Student: The target is the lipoyl-binding domain-containing protein from Formimonas warabiya: MKKYQVVVNGETFEVEIEEVAGAPAVKAVSDEPKADPPQPKAPKPAARKPVLTGAAHEVTSPLPGVILNILAQEGQPVHSGDVVLVIEAMKMENEIVAPGNGTIQSLVAKKGDSIQAGDLLFVWG

The starting minibinder is: SNLEYWYDVMINNYRRQAKAGNAEDGRDGLVEFGKEMAKQRGKEKEAKKLLKKLSKVKADDVEEVKKVFSEIMEVLN

Modelled complex:
């Protein structure tokens, strides 16, 4: 009777040990983990910067702070003044709004993130 | 410009705080924002007196706070 303890640290491994003592263990290693043939990680930096529509604009934080809430989603249409996220900076909540009409193309900030001046918050266009 | 965007953001945040009875926190937030922007733009000397003036404005005097903050943003522009 066996109990599994699966510890996933960036990779998933499934291991069952059914070795016969004294036998060549070679056959027990018949299966490399077929989990994911090759995909695990893509160092192929076909590195396209994602925003190429020509209308994309980056909003960066002018101040250090903390993300309190995310009010918009990637792909969400927005108008100038729509609240995208809230940060705490200077001991106050600051509603960060869309600077113009468009669509949220990328939303880098996540609730609870610490941010520094110059950090990217979102991309819209 | 980018500064016009952040002016609007910060003024709206201040007005919201003032309506909620937290005008002093809102004013102080504008002062700290102005100090950081002056530092980033290399205009600390130009903004120093206005920042000091803003820090002394009665926080619930919304029109005066806006006026002084607008003057600060013009100097930084």
């Amino acid at each position: 009777m066996k109990k599994y303890q699966v510890v996933v640290n960036g990779e998933t491994f499934e291991v069952e040990i059914e070795e016969v003592a004294g036998a060549p263990a070679v056959k027990a290693v018949s299966d490399e983990p077929k989990a994911d043939p090759p995909q695990p990680k893509a160092p192929k930096p076909a590195a396209r910067k994602p925003v190429l529509t020509g209308a994309a604009h980056e909003v960066t934080s002018p101040l250090p702070g903390v993300i309190l809430n995310i009010l918009a989603q990637e792909g969400q249409p927005v108008h100038s003044g729509d609240v995208v996220l809230v940060i705490e900076a200077m001991k106050m909540e600051n509603e960060i709004v869309a600077p113009g009409n468009g669509t949220i193309q990328s939303l880098v900030a996540k609730k609870g993130d610490s941010i520094q001046a110059g950090d990217l918050l979102f991309v819209w266009g | 410009s980018n500064l016009e965007y952040w002016y609007d953001v910060m003024i709206n945040n201040y007005r919201r705080q003032a309506k909620a009875g937290n005008a002093e926190d809102g004013r102080d937030g504008l002062v700290e924002f102005g100090k950081e922007m002056a530092k980033q733009r290399g205009k600390e000397k130009e903004a120093k007196k206005l920042l000091k003036k803003l820090s002394k404005v009665k926080a619930d005097d919304v029109e005066e706070v806006k006026k002084v903050f607008s003057e600060i943003m013009e100097v930084l522009n």

Tutor: All structures and binding effects here are computed predictions, not experimental findings.

Student: What is the expected effect of N2P, N12R and G29M together?

Tutor: They are expected to enhance binding greatly, and this mutant becomes the reference. In the binder's second helix, Gly29 only grazes target Met92, whereas Met29 packs against both Met90 and Met92. In the first helix, Arg12 reaches target Val97, which Asn12 does not. Position 2 has no steady contact either way. Added nonpolar contact plausibly helps, though no single substitution can take the credit.

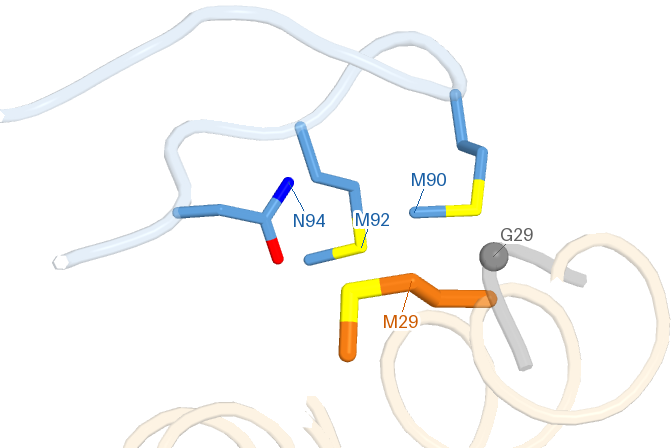
G29M near target Met90, Met92 and Asn94, with the old side chain gray, the new one orange and target residues blue. Each close-up shows one of several predicted models, with close polar atoms joined by dashes; the description keeps to bonds found in a majority of the models.

Student: Is E32M a good idea or a bad one?

Tutor: Neither, as predicted binding holds about steady, so the reference keeps Glu32. Both side chains lie against target Met90, suggesting that glutamate's carbon stem already does the job.

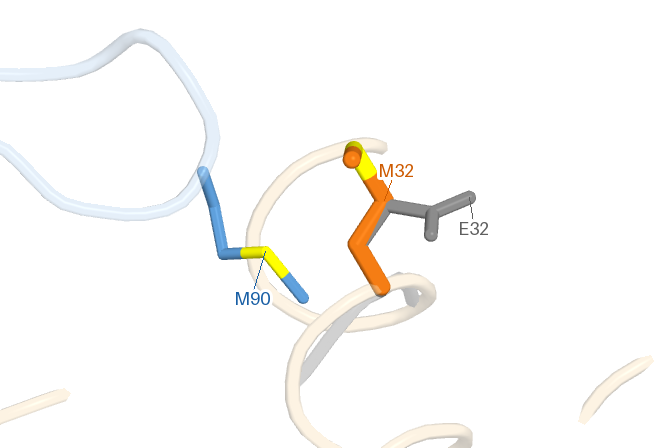
E32M beside target Met90.

Student: Should I expect M10L to boost binding?

Tutor: No, expect a large decline. Met10, in the first helix, rests on target Met90, while leucine merely brushes Asn94. Binder Asn13 also loses its contact with target Asn94 and its hydrogen bond to the Glu95 backbone. A shorter, branched side chain may fit poorly despite being hydrophobic.

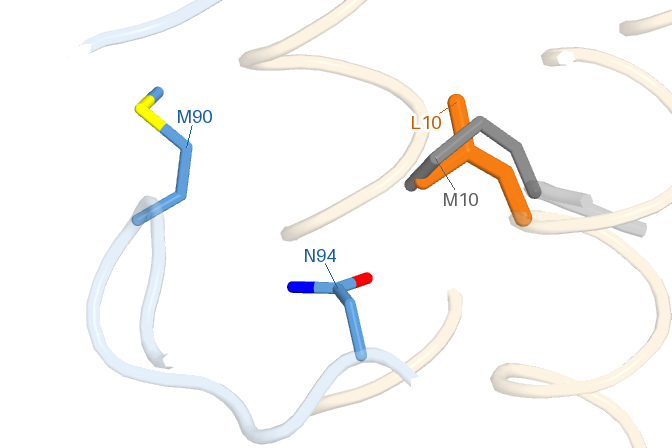
M10L near target Met90 and Asn94.

Student: True or false: R12Q would raise affinity.

Tutor: False; predicted affinity goes down. Arginine packs against target Val97, which glutamine hardly reaches, so length probably matters here.

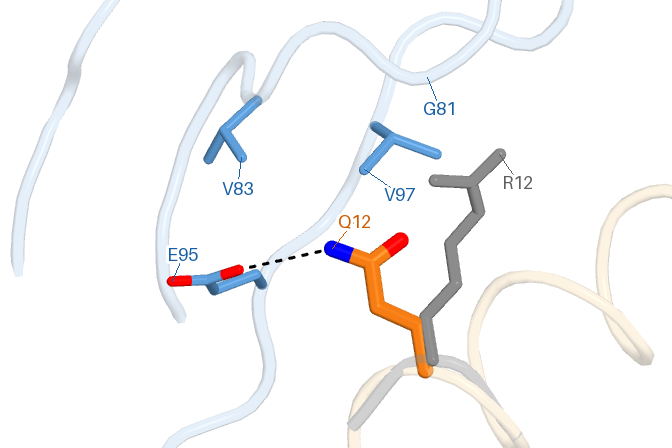
R12Q with target Gly81, Val83, Glu95 and Val97.

Student: Would L3M with E36M make binding worse or better?

Tutor: Better, in the prediction, and both join the reference. Position 3 makes no steady target contact before or after. In the second helix, Glu36 touches target Leu63, while Met36 covers Pro64 too. An uncharged side chain should suit that nonpolar loop, though the pair's effects cannot be separated.

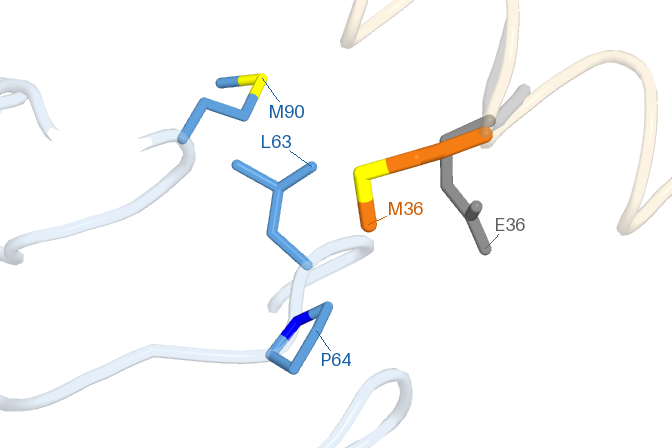
E36M with target Leu63, Pro64 and Met90.

Student: Summarise the binding consequence of D25A.

Tutor: Predicted binding is essentially unaltered, and Asp25 stays. Alanine gives up most of aspartate's contact with target Met92, so that contact seems to contribute little.

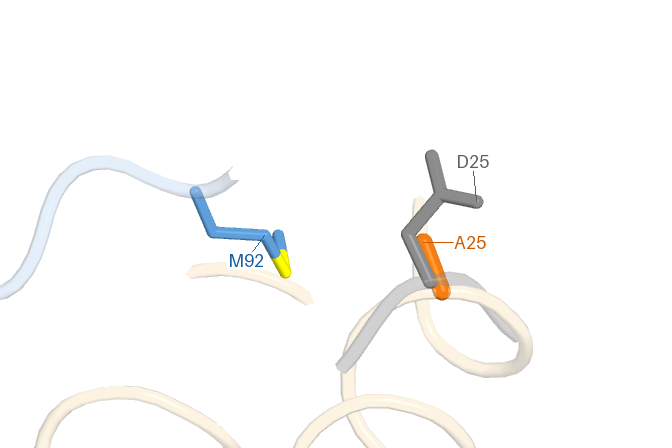
D25A beside target Met92.

Student: What is the expected effect of R12N with F33Y?

Tutor: They are expected to diminish binding sharply. Asn12 loses arginine's contact with target Val97. Tyr33, in the second helix, keeps phenylalanine's packing on target Pro62, Leu63 and Met90, but brings a hydroxyl to a nonpolar patch. Either change could be costly.

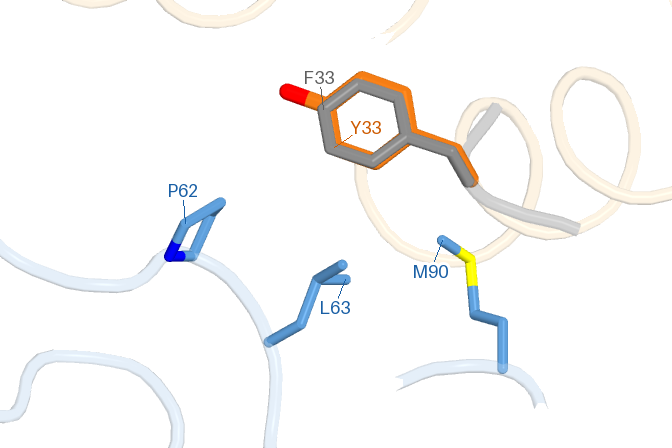
F33Y against target Pro62, Leu63 and Met90.

Student: Are N13K, R16H and D25E a good combination or a bad one?

Tutor: Bad; predicted binding drops steeply. In the reference, Asn13 touches target Asn94 and hydrogen-bonds to the Glu95 backbone. Arg16 bonds to the target's Glu93 backbone and forms a salt bridge with Glu95, while Asp25 touches Met92. The mutant cannot be placed reliably, so its contacts are unknown. Disrupting those polar pairings along the target strand is a plausible cause.

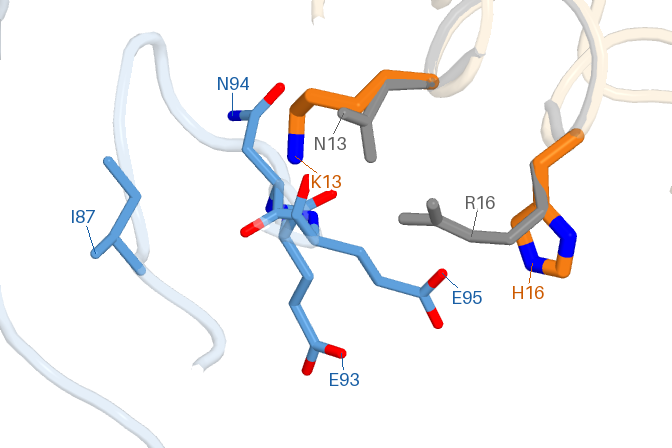
N13K and R16H, laid onto the earlier design's pose, with target Ile87, Glu93, Asn94 and Glu95.

Student: Should I expect Q17H to boost binding?

Tutor: Yes, a boost is predicted, and His17 enters the reference. Like glutamine, this first-helix histidine packs against target Met92, but it adds a hydrogen bond to the Glu93 backbone. Its rigid ring may hold a polar nitrogen in just the place for that.

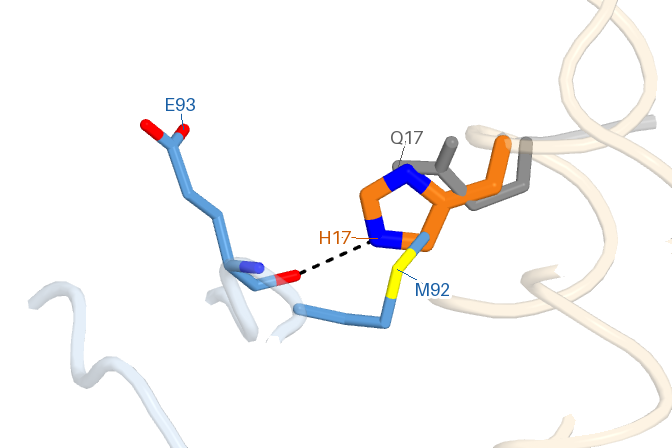
Q17H with target Met92 and Glu93.

Student: True or false: M10T would raise affinity.

Tutor: False; computed affinity falls. Threonine loses methionine's contact with target Met90, presumably being too short. Binder Trp6 gains contacts with target Thr60 and Leu121, including a hydrogen bond to the Thr60 backbone, but these apparently do not compensate.

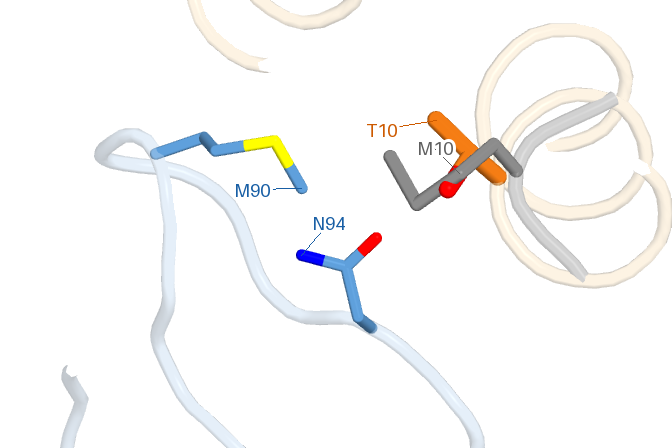
M10T near target Met90 and Asn94.

Student: Would R12T make binding worse or better?

Tutor: Worse, by prediction. Threonine has no steady target contact, giving up Val97. As with glutamine and asparagine, a shorter, neutral side chain seems a poor stand-in for arginine.

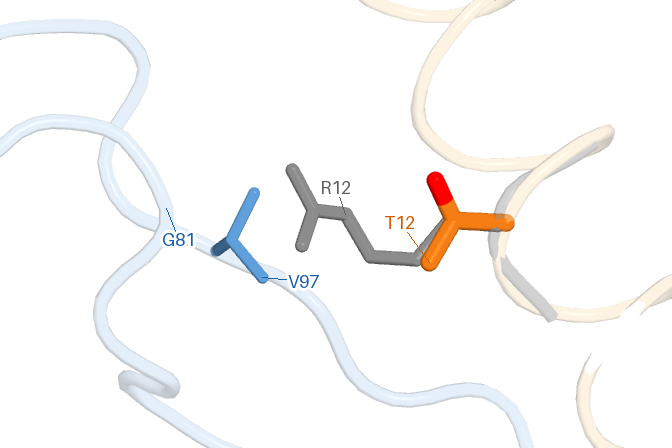
R12T near target Gly81 and Val97.

Student: Summarise the consequence of Y5E with M29Y.

Tutor: Greatly reduced predicted binding, with no dependable pose for the mutant. In the reference's first helix, Tyr5 lies across target Val59, Val97 and Pro99 and hydrogen-bonds to the Val97 backbone, while Met29 meets target Met90 and Met92. Glutamate would put charge on a nonpolar surface, and a stiff tyrosine might crowd the methionines, but neither is isolated.

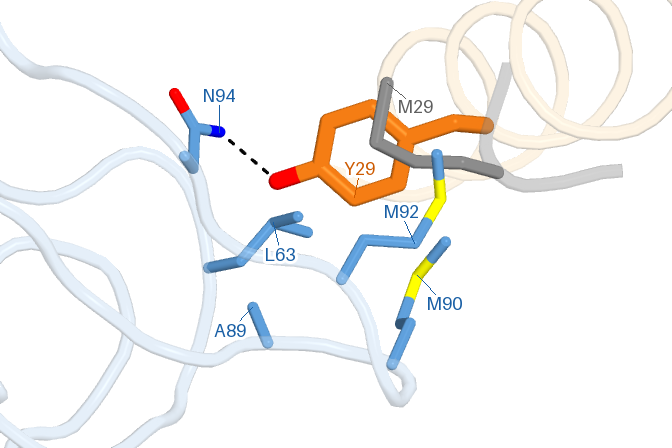
M29Y with target Leu63, Ala89, Met90, Met92 and Asn94.

Student: What is the expected effect of M10S?

Tutor: It is expected to diminish binding greatly. Serine loses the contact with target Met90, as do binder Met29 and Phe33, and binder Met37 leaves target Pro62. Together with the leucine and threonine mutants, this suggests that Met10's long, flexible chain supports the surrounding packing.

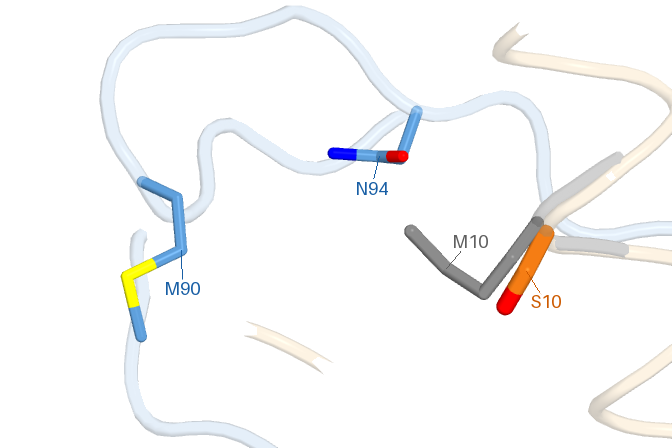
M10S near target Met90 and Asn94.

Student: Is W6R with M36E a good idea or a bad one?

Tutor: A bad one; modelled binding drops sharply. Trp6, in the first helix, packs against target Pro62 and Ile96, whereas arginine finds no steady partner. Glu36 trades target Leu63 and Pro64 for Ala117. Binder Met10 and Met29 gain contacts on the target's Pro62–Leu63 loop, but Phe33 loses Met90, Met37 loses Pro62, and Gln40 loses its hydrogen bond to the Pro62 backbone. Two charges on nonpolar surfaces may shift the whole fit.

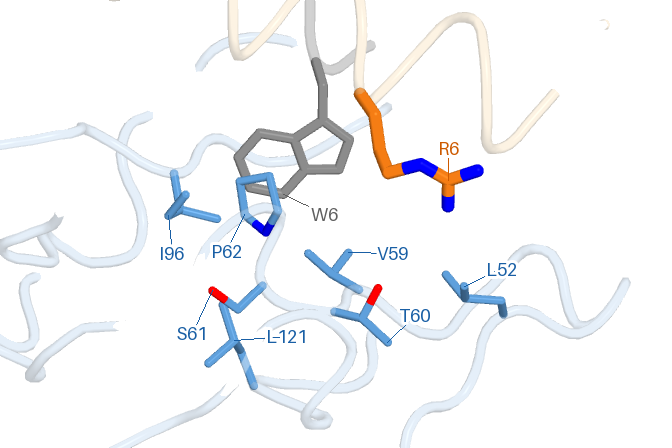
W6R with target Leu52, Val59, Thr60, Ser61, Pro62, Ile96 and Leu121.

Student: Should I expect R16G with F33L to boost binding?

Tutor: No, expect a steep decline. Glycine forfeits Arg16's salt bridge to target Glu95 and hydrogen bond to the Glu93 backbone, and may loosen the helix. Leu33 keeps target Pro62 and Leu63 but misses Met90. Binder Met37 and Gln40 also let go of target Pro62, although Trp6 gains a bond to the Thr60 backbone. This mutant cannot tell us which substitution costs more.

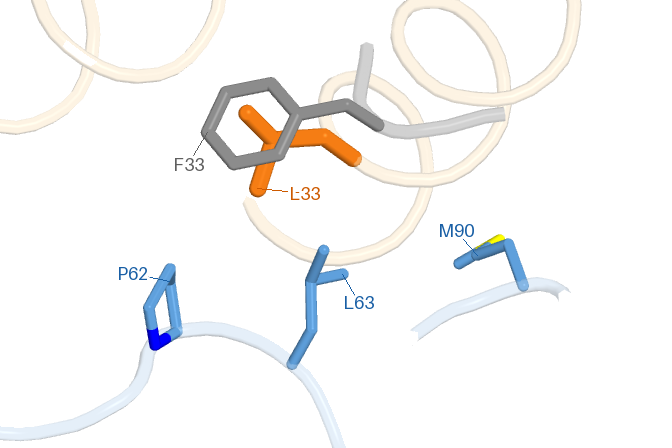
F33L with target Pro62, Leu63 and Met90.

Student: True or false: Y7R would raise affinity.

Tutor: True, predicted affinity goes up, and Arg7 joins the reference. Neither residue at this first-helix position has a steady target contact, so direct contacts do not explain the gain. Binder Arg12 does acquire a salt bridge with target Glu95, which may reflect an indirect effect.

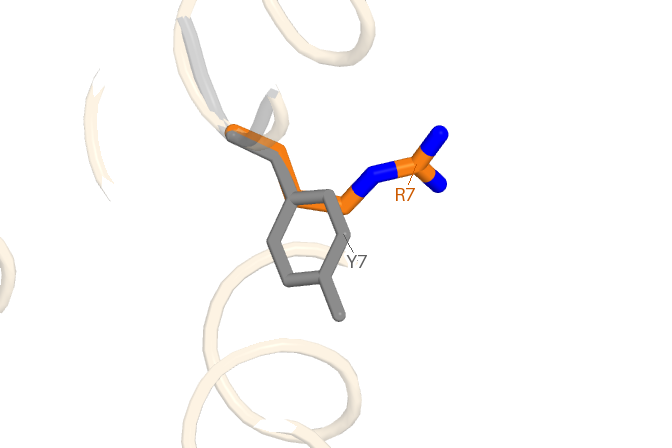
Y7R, with no target residue close enough to be drawn.

Student: Would F33L alone make binding worse or better?

Tutor: Much worse, in the prediction. Leucine again retains target Pro62 and Leu63 while losing Met90. This substitution is therefore costly even with Arg16 intact, probably because it takes a broad ring to span all three.

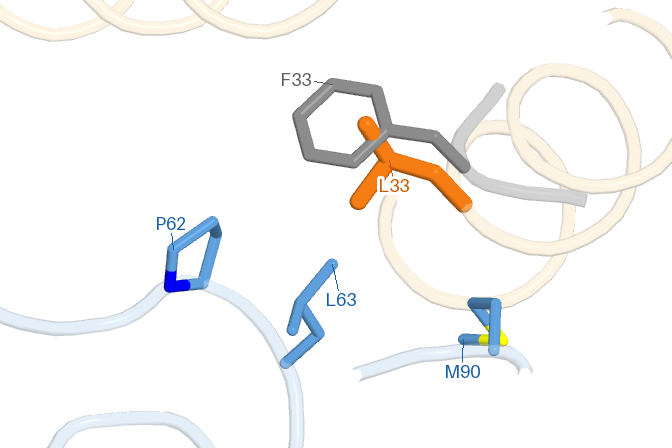
F33L beside target Pro62, Leu63 and Met90.

Student: Summarise the consequence of H17K.

Tutor: Strongly reduced predicted binding. Lysine still touches target Met92 but loses histidine's packing on Glu93 and the hydrogen bond to its backbone. Binder Arg16 picks up a bond to that backbone, apparently without making up the loss. Since glutamine also trails histidine, the ring's shape seems to matter more than length or positive charge.

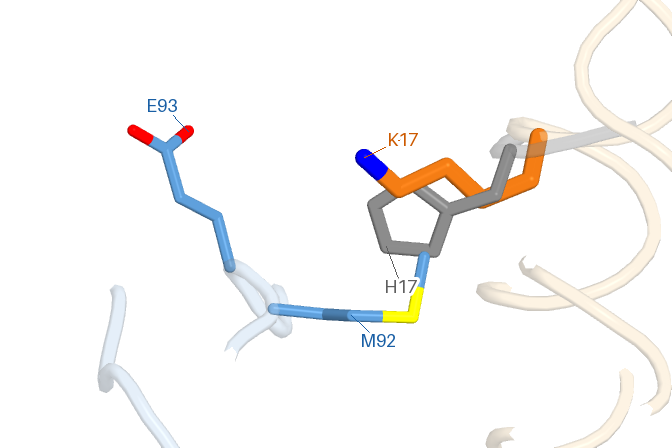
H17K with target Met92 and Glu93.

Student: Which design is best overall?

Tutor: The one carrying N2P, L3M, Y7R, N12R, Q17H, G29M and E36M, with a confident modelled interface and far better predicted binding than the start: SPMEYWRDVMIRNYRRHAKAGNAEDGRDMLVEFGKMMAKQRGKEKEAKKLLKKLSKVKADDVEEVKKVFSEIMEVLN

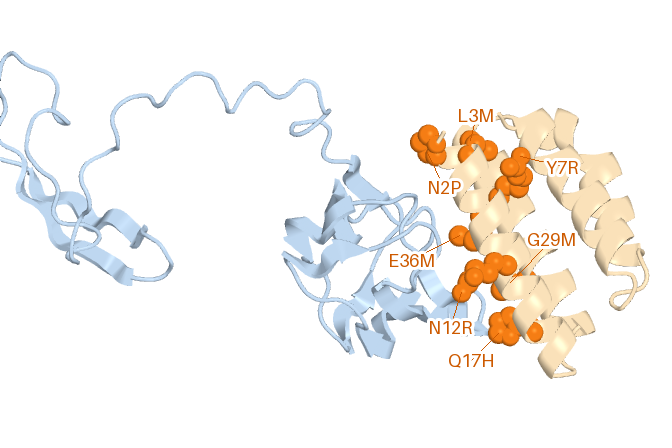
The final complex, with the target pale blue, the binder pale orange and side chains that differ from the start as orange spheres.

Student: What does this target want from a binder?

Tutor: The predictions favor broad nonpolar coverage beside well-placed polar bonds. Binder Phe33 spans target Pro62, Leu63 and Met90, flanked by flexible Met29 on Met90 and Met92, and Met36 on Leu63 and Pro64. Aromatic Tyr5 covers target Val59, Val97 and Pro99, and Trp6 covers Ser61, Pro62 and Ile96. Methionine is preferred at binder position 10, although it has no steady target contact in the final model.

On the polar side, binder His17, Asn13 and Gln40 hydrogen-bond to the target backbone at Glu93, Glu95 and Pro62, respectively. The long, positive Arg12 and Arg16 pair with target Glu95, and Arg12 also packs on Val97. Arginine is favored at binder position 7, away from the interface, while positions 25 and 32 tolerate the changes tried.

The predictions argue against shortening binder residues 10 or 12, and against losing the ring at 17 or 33. Charges at 5, 6 or 36 and replacements at 13 or 16 also look risky, though that evidence comes only from combined substitutions.